# Fitting a helical minibinder to a beta-hydroxyacyl-ACP dehydratase

The site on this Planctomycetota beta-hydroxyacyl-ACP dehydratase posed a problem of mixed chemistry. Aromatic loops and aliphatic side chains lay among charged groups and exposed backbone, so a binder had to cover greasy surface without stranding polar atoms away from water.

Target sequence: MYFRLVDRFLELSDTQAVGIKNVTAAEEYLQDHFPGFPVLPGVFMVEALTQAARAVLEKRGHRRMVLGEVKALRYGSFVRPGETLRVEVSLDKAREDGTFVFKAQGTVVRGVGLAQAESPAETAVSGRLILRPLRA

Starting 80-residue minibinder: GREEKYFNIYEIYLKRMYVIASSRGYSPFESKLFLEALSMAKKVYQEAIKNNLSLEEFEKEMEKILKRFEKELEELEKKQ

This is the structural model for those sequences.
């Protein structure tokens, strides 16, 4: 197991998942690899969304699901060390060919630990994920 | 700035490699080959900033990483 990009699920059912990833300054891929621009790369956010969607499908009895396609992918606010990525995926469609379409959104939460005047969550990534069975 | 432009190119190539691995049935972040490609891409990004590579030169280096990644995946599948 190389990367787990959802630290904790706040909600996990057979149709929806809500999870968080705390992005720390100690992450090797952020500190030393992107001097001058320390942000979480988009593929990490897509993978976090995919792991959340995979967890939903495991609840439905579908193992070894992978991301086959991403549609309407949009990036928004950057996610930086010290911030939290909140991922939310919901099952939109189970297709006859065995693929599953998820509506997916990642939001960045800033100011964690501040008083009740914390900044509102901002969209970091959104799109639709099409998951399919792992090829034999 | 220039760092963001390099980052945008880096993002395009990482997404391409991610999709290629996934489409062939791998879980990209559990694949040693994908993680090695990610490491090489990070090194090229760091060198582009340090040496002020043109965007065209940076893109060529990222293309080399993509082509190597594709070849390595094909070789891995031939063993299976």
């Amino acid at each position: 197991m190389y990367f787990r990009l959802v630290d904790r699920f706040l909600e996990l059912s057979d149709t929806q998942a809500v999870g968080i990833k705390n992005v720390t300054a100690a992450e090797e891929y952020l500190q030393d690899h992107f001097p001058g621009f320390p942000v979480l790369p988009g593929v990490f956010m897509v993978e976090a969304l995919t792991q959340a969607a995979r967890a939903v499908l495991e609840k439905r009895g579908h193992r070894r699901m992978v991301l086959g396609e991403v549609k309407a992918l949009r990036y928004g606010s950057f996610v930086r060390p010290g911030e939290t990525l909140r991922v939310e995926v919901s099952l939109d469609k189970a297709r006859e060919d065995g693929t599953f379409v998820f509506k997916a959104q990642g939001t960045v939460v800033r100011g964690v630990g501040l008083a009740q005047a914390e900044s509102p969550a901002e969209t970091a990534v959104s799109g639709r994920l099409i998951l399919r069975p792992l090829r034999a | 700035g220039r760092e963001e432009k390099y980052f945008n190119i880096y993002e395009i190539y990482l997404k391409r490699m991610y999709v290629i691995a996934s489409s062939r049935g791998y879980s990209p972040f559990e694949s040693k080959l994908f993680l090695e490609a990610l490491s090489m891409a990070k090194k090229v990004y760091q060198e582009a900033i340090k040496n002020n590579l043109s965007l065209e030169e940076f893109e060529k280096e990222m293309e080399k990483i993509l082509k190597r990644f594709e070849k390595e995946l094909e070789e891995l599948e031939k063993k299976q």

All structures and binding effects here came from computation, not measurement. Each mutant was built on and compared with the best design at that point, called the parent sequence.

## Helix 1 and the surface from target Phe34 to Val43

The F7Y mutant was predicted to bind on a par with the parent sequence. In helix 1, binder Phe7 lay against target Phe34, Phe37, Val39 and Phe78. Tyrosine kept these, reached target Pro41 and hydrogen-bonded to the Gly42 backbone, perhaps only repaying the cost of desolvating its hydroxyl. Phenylalanine stayed.

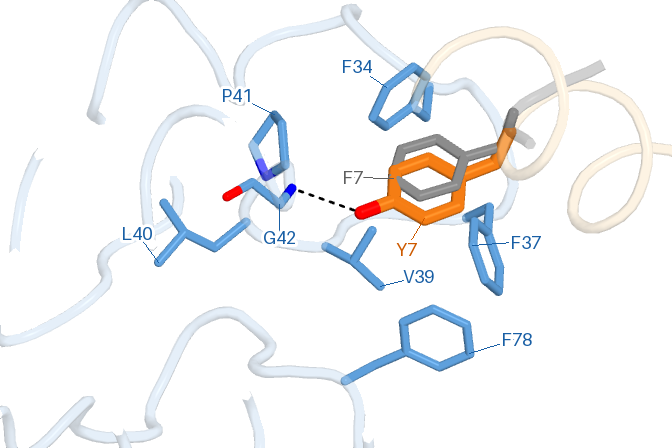
F7Y, with the old side chain gray, the new one orange, and target residues including Phe34, Pro41 and Gly42 blue. In every panel, a dashed line is a polar contact in that particular model; only those that persist from model to model count as bonds in the text.

With E11Y present, the binder's modelled hold loosened greatly. Binder Glu11 in helix 1 had touched target Pro41 and hydrogen-bonded to the Gly42 backbone. The mutant could not be placed reliably, so crowding by the large ring was only a possible explanation.

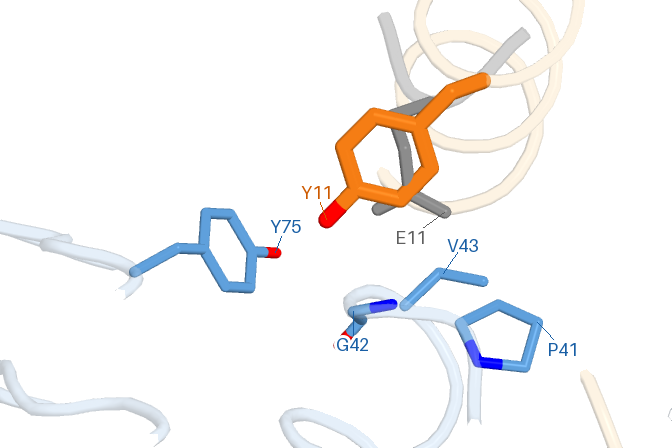
E11Y beside target Pro41, Gly42, Val43 and Tyr75.

The E4L/S31M mutant was computed to bind far less strongly than the parent sequence. Binder Glu4 in helix 1 had rested against target Phe37, while Ser31 in the binder's loop had no lasting partner. No dependable complex emerged, and neither replacement could be blamed alone.

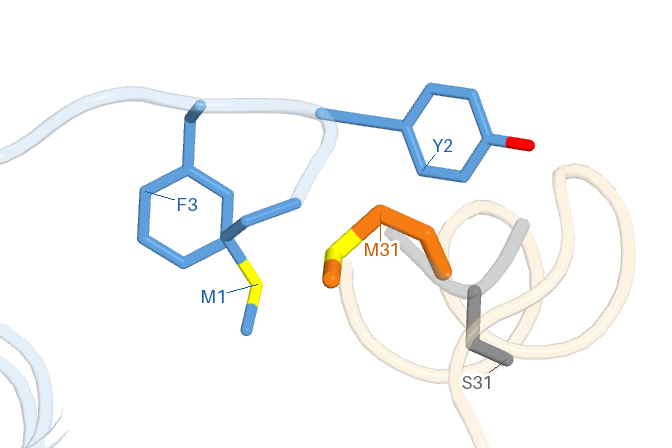
S31M near target Met1, Tyr2 and Phe3.

In predicted binding, L14M far outperformed the parent sequence and was carried forward. Binder Leu14 in helix 1 had sat against target Val43, which methionine only grazed. Elsewhere, binder Glu3, Phe34 and Tyr45 gained contacts with target Phe37, Val43 and Pro35, respectively. The flexible, unbranched side chain may have let both helices settle more closely.

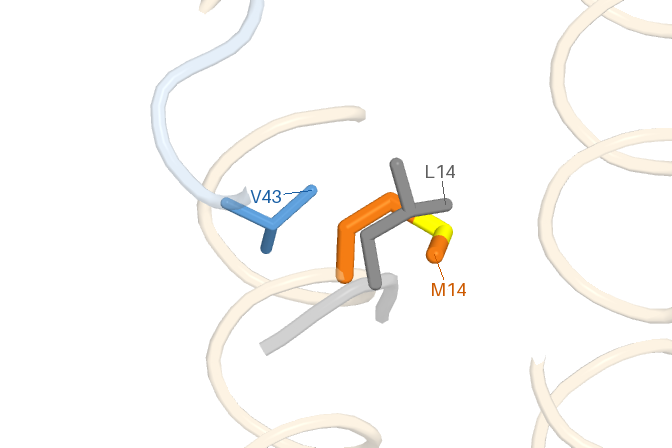
L14M beside target Val43.

The computed effect of E3R was reduced target engagement. Near the start of helix 1, binder Glu3 had leaned on target Phe37, whereas arginine hydrogen-bonded to the target's Pro35 backbone. An exposed hydrogen bond, competing with water, was plausibly a poor exchange for that packing.

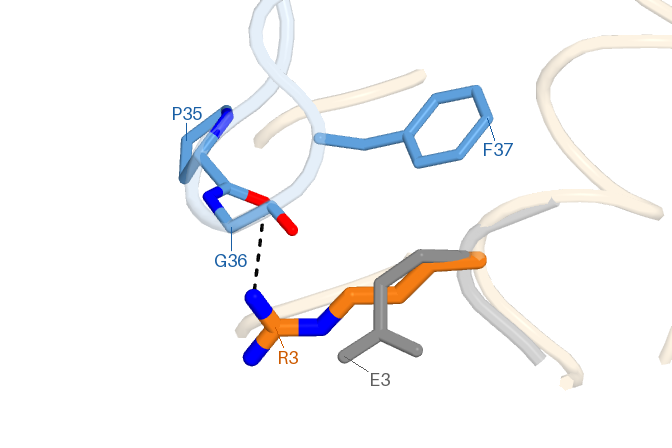
E3R with target Pro35, Gly36 and Phe37.

## The binder's loop and the rim of the site

For Y26K, the prediction was a loss of binding relative to the parent sequence. Tyrosine in the binder's loop had brushed target Val66, and lysine brushed Leu134 as well. Binder Ser27 gained a hydrogen bond to target Glu47, but binder Tyr10 lost one to target His33, so the cost may have arisen at a distance.

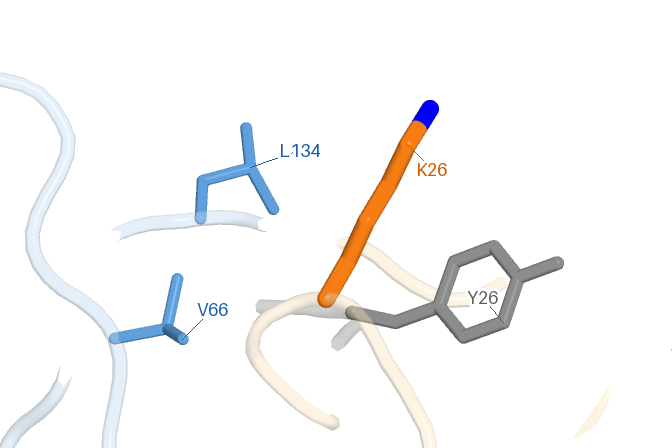
Y26K near target Val66 and Leu134.

With E30R in the same loop, the hold was expected to loosen. Binder Glu30 had lain against target Tyr2, while arginine only skimmed Met1 and Tyr2. Hydrogen bonds from binder Tyr10 to target His33 and from the binder's Ser22 backbone to target Arg132 also disappeared, suggesting a wider shift.

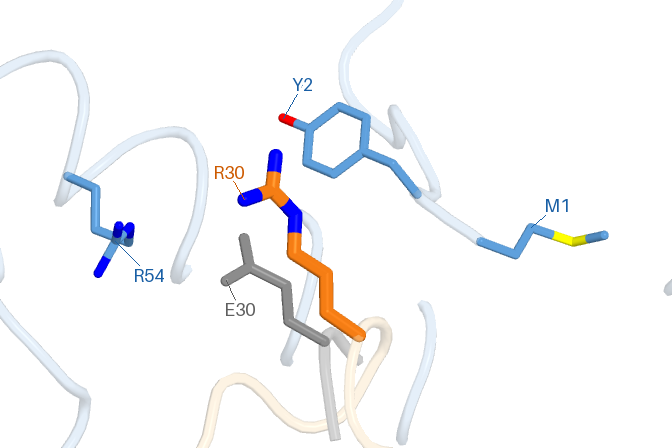
E30R with target Met1, Tyr2 and Arg54.

## Helix 1, the loop and the target's helix and strands

The E11N/K15A mutant was predicted to bind more strongly and became the parent sequence. In helix 1, Asn11 kept the hydrogen bond to the target's Gly42 backbone and fitted against Gly42 and Tyr75. Binder Lys15 had contacted target Leu73, whereas alanine lightly touched Val46, Leu73 and Tyr75. The shorter side chains perhaps made room, since binder Ile12 now reached target Leu73 and Tyr75. Binder Phe7 also gained target His33, although binder Glu3, Glu4 and Phe7 all left target Phe37.

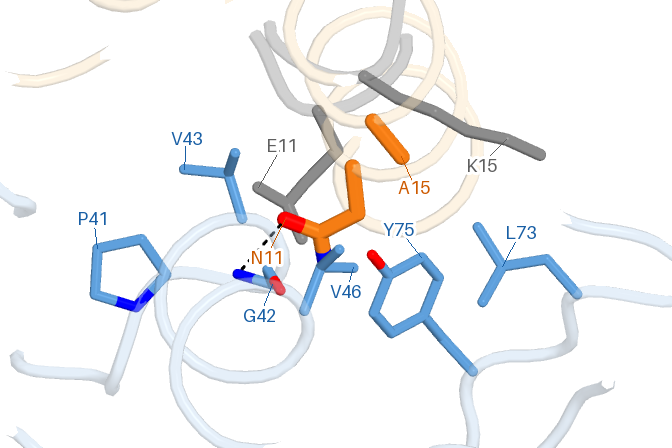
E11N/K15A with target Gly42, Val46, Leu73 and Tyr75.

Y18M fell far short of the parent sequence in modelled binding. From helix 1, binder Tyr18 had covered target Val43, Val46, Glu47 and Leu67 and hydrogen-bonded to Glu47. Methionine lost that bond and the Leu67 contact, while binder Ser23 left target Gly68. Hydrophobicity alone was apparently insufficient here.

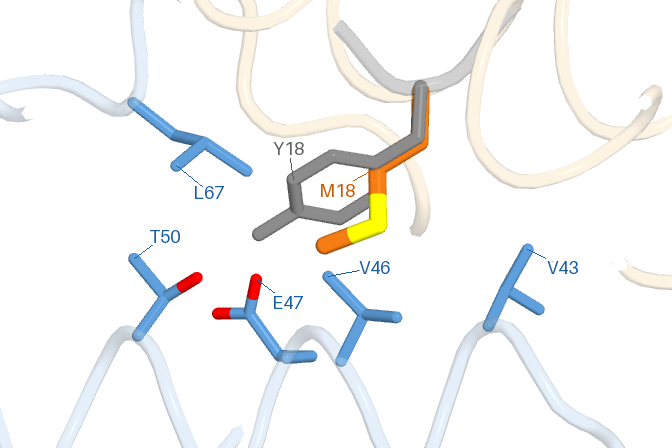
Y18M among target Val43, Val46, Glu47 and Leu67.

S23A left predicted engagement comparable to that of the parent sequence and was not kept. At the end of helix 1, both residues touched target Gly68 and bonded through their backbone to target Arg132, so the serine hydroxyl seemed dispensable. An added backbone hydrogen bond with target Leu67 brought no evident benefit.

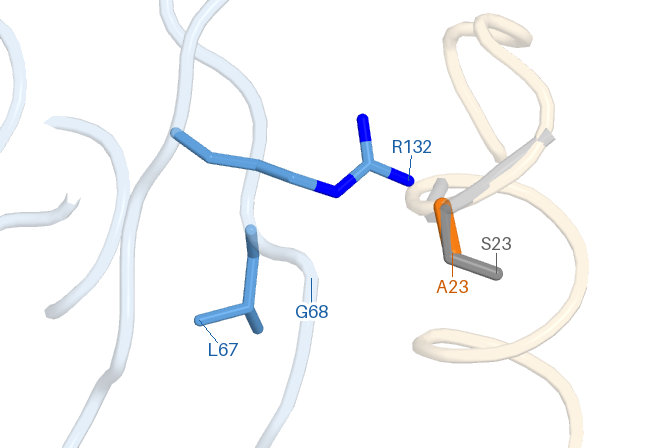
S23A beside target Leu67, Gly68 and Arg132.

For E30L, the computed result was parity in binding, and glutamate stayed. Leucine in the binder's loop held on to target Met1 but lost Tyr2, suggesting that this position did not require a negative charge.

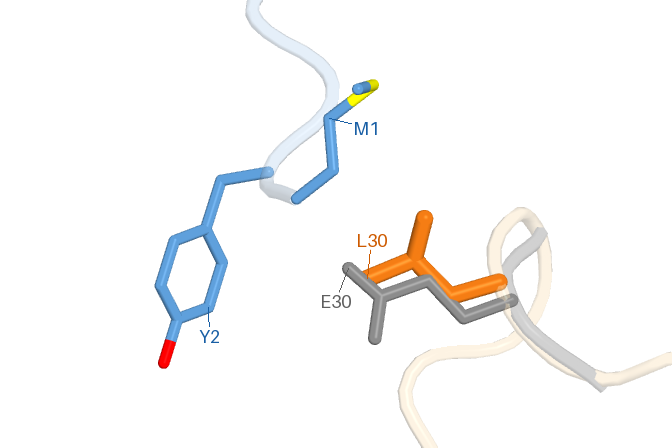
E30L near target Met1 and Tyr2.

With N11E/Y18L, the predicted hold loosened sharply. Binder Glu11 kept the hydrogen bond to target Gly42 but no longer nestled against it. Binder Leu18 retained target Val43 and Val46 while losing Glu47 and Leu67. Either replacement could have contributed.

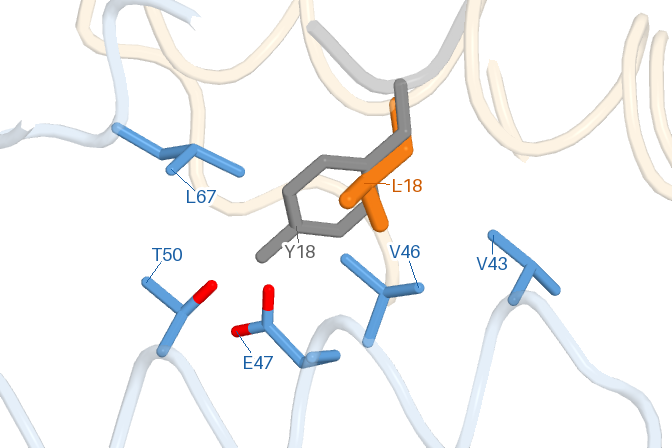
Y18L among target Val43, Val46, Glu47 and Leu67.

The Y10F/M14I mutant was modelled as binding less strongly than the parent sequence. Binder Tyr10 in helix 1 had hydrogen-bonded to target His33 and lain against His33 and Phe34, whereas phenylalanine made no persistent contact. Binder Ile14 still met target Val43, but binder Lys42 lost its salt bridge to target Asp32. The missing hydroxyl was a plausible cause, though its effect was not separated from that of isoleucine.

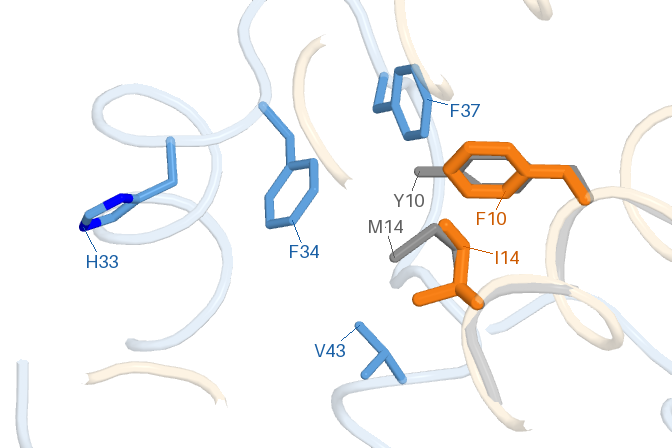
Y10F/M14I with target His33, Phe34, Phe37 and Val43.

N11E alone underperformed the parent sequence in predicted binding. Glutamate preserved the hydrogen bond to target Gly42 and the Tyr75 contact, but lost the close fit against Gly42. This isolated a benefit from Asn11, whose short, neutral amide probably suited the nearby backbone. It also implied that Y18L had added to the larger loss in N11E/Y18L.

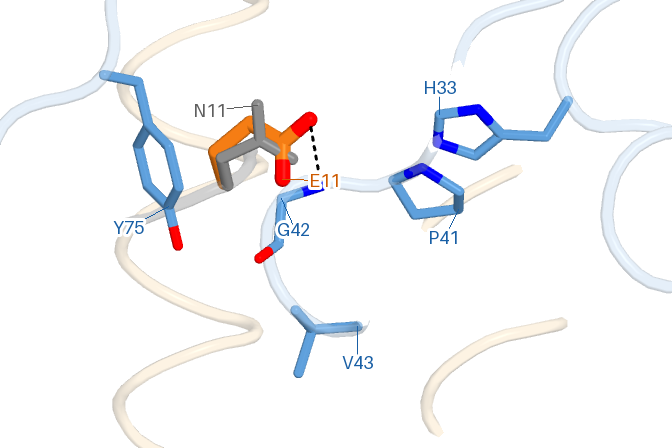
N11E beside target Pro41, Gly42 and Tyr75.

Y18G greatly reduced computed engagement. Glycine made only glancing contact with target Val43 and gave up the rest of tyrosine's interactions, including the hydrogen bond to target Glu47. Its flexibility may also have weakened helix 1.

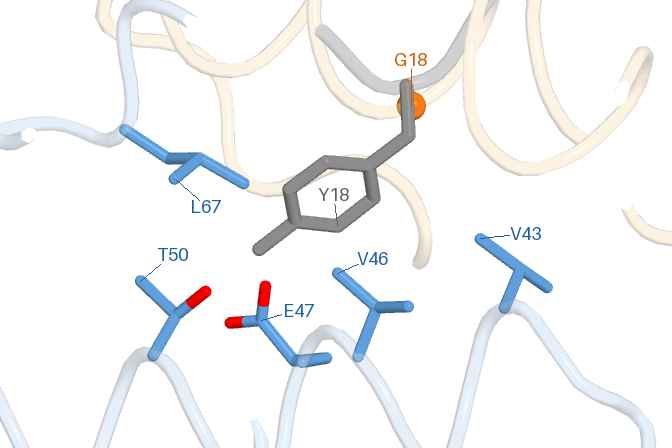
Y18G with target Val43, Val46, Glu47 and Leu67.

## The target's aromatic loop and the strand at Val70

When E3R was made on the parent sequence carrying E11N/L14M/K15A, the result was a predicted gain in binding, and it was carried forward. Binder Glu3 had no stable partner in this background, and arginine restored packing with target Phe37, a ring well suited to its long chain and flat cationic tip. Earlier, the same replacement had removed that contact, which probably explained the opposite outcomes.

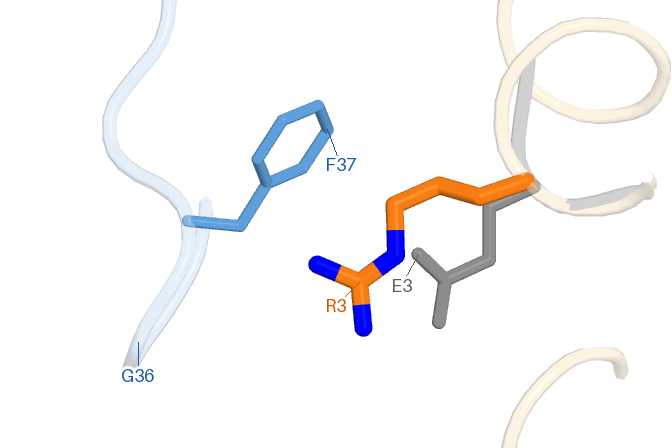
E3R beside target Gly36 and Phe37.

With R3V/Y10L, the hold was expected to loosen. Binder Val3 lost target Phe37, and binder Leu10 lost target His33 and Phe34. The salt bridge from binder Lys42 to target Asp32 also disappeared. Both side chains may have been too short, but their effects were not separated.

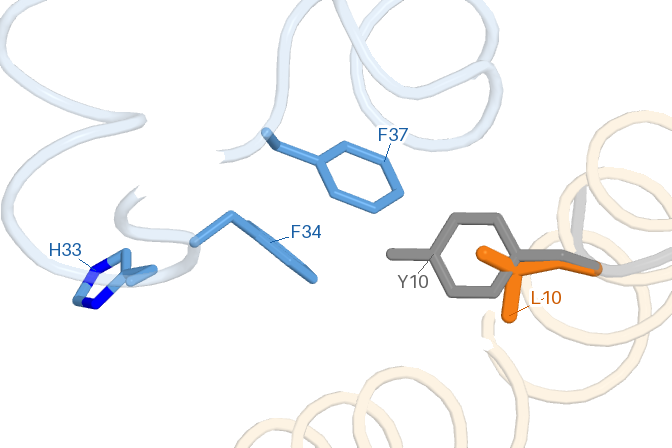
Y10L near target His33, Phe34 and Phe37.

The Y45F mutant was predicted to bind about as strongly as the parent sequence and was not adopted. In helix 2, phenylalanine preserved tyrosine's contact with target Phe34, and both it and binder Phe7 reached target Phe37. The hydroxyl appeared unnecessary, and further coverage of Phe37 gave no clear advantage.

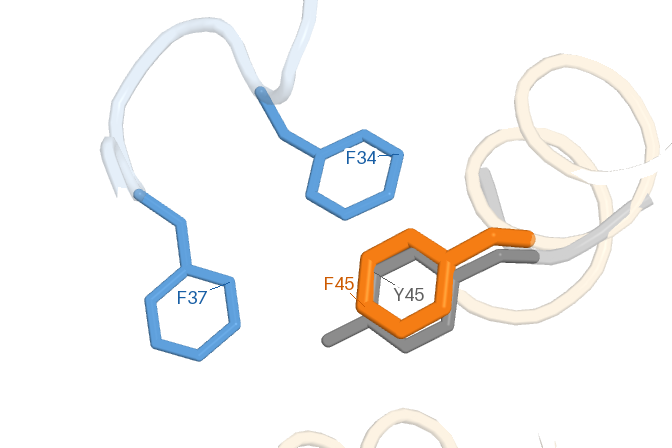
Y45F beside target Phe34 and Phe37.

V19H greatly underperformed the parent sequence in modelled binding. Binder Val19 in helix 1 had rested on target Val70, while histidine met Glu69 instead. Binder Ile12 and Met14 lost target Leu73 and Val43, respectively, suggesting that the larger, more polar ring displaced the helix.

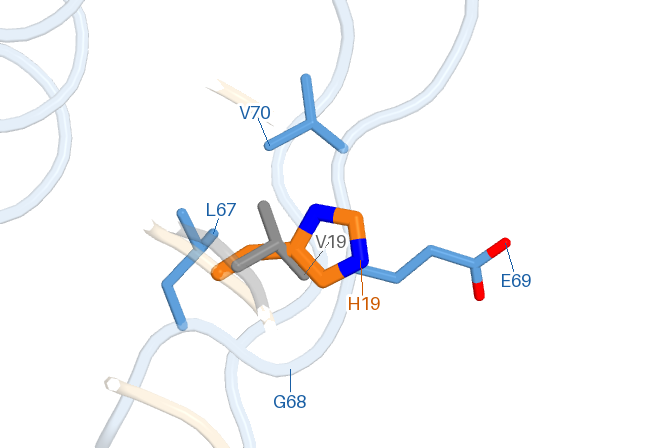
V19H along target Leu67, Gly68, Glu69 and Val70.

## The whole interface

The best design carried E3R/E11N/L14M/K15A and was predicted to bind far better than the starting minibinder.

Final sequence: GRREKYFNIYNIYMARMYVIASSRGYSPFESKLFLEALSMAKKVYQEAIKNNLSLEEFEKEMEKILKRFEKELEELEKKQ

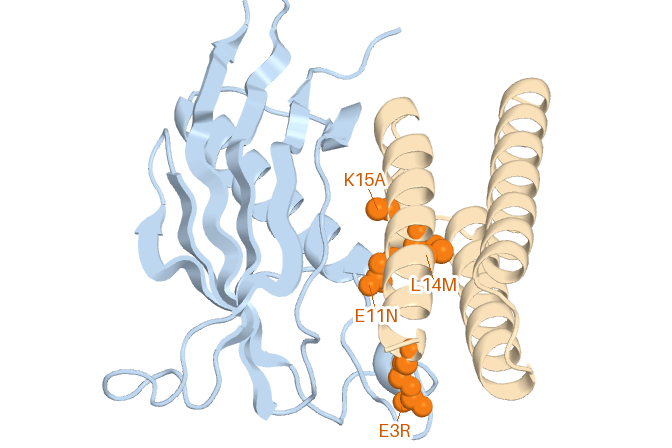
The final complex, with the target pale blue, the binder pale orange and side chains that differ from the start as orange spheres.

The predictions favored an interface carried mainly by binder helix 1. The clearest preference was for Tyr18, whose ring covered aliphatic surface while its hydroxyl could pair with target Glu47. Around it they favored a small hydrophobic residue at 19, flexible methionine at 14, and a short neutral amide at 11, accompanied by Ala15, whose own contribution was not isolated. At the target's aromatic loop, they favored designs retaining binder Tyr10 and accepted either phenylalanine or tyrosine at binder positions 7 and 45. Binder Arg3 helped only in the background where it reached target Phe37. Binder Phe29 and Lys42 supplied further packing and a salt bridge, respectively, but were never varied.

The predictions argued against tyrosine at binder position 11, histidine at 19, nonaromatic residues at 18, and the positive side chains tried at loop positions 26 and 30. Overall, they favored close packing with well-matched polar groups, since an added hydrogen bond alone did not reliably help.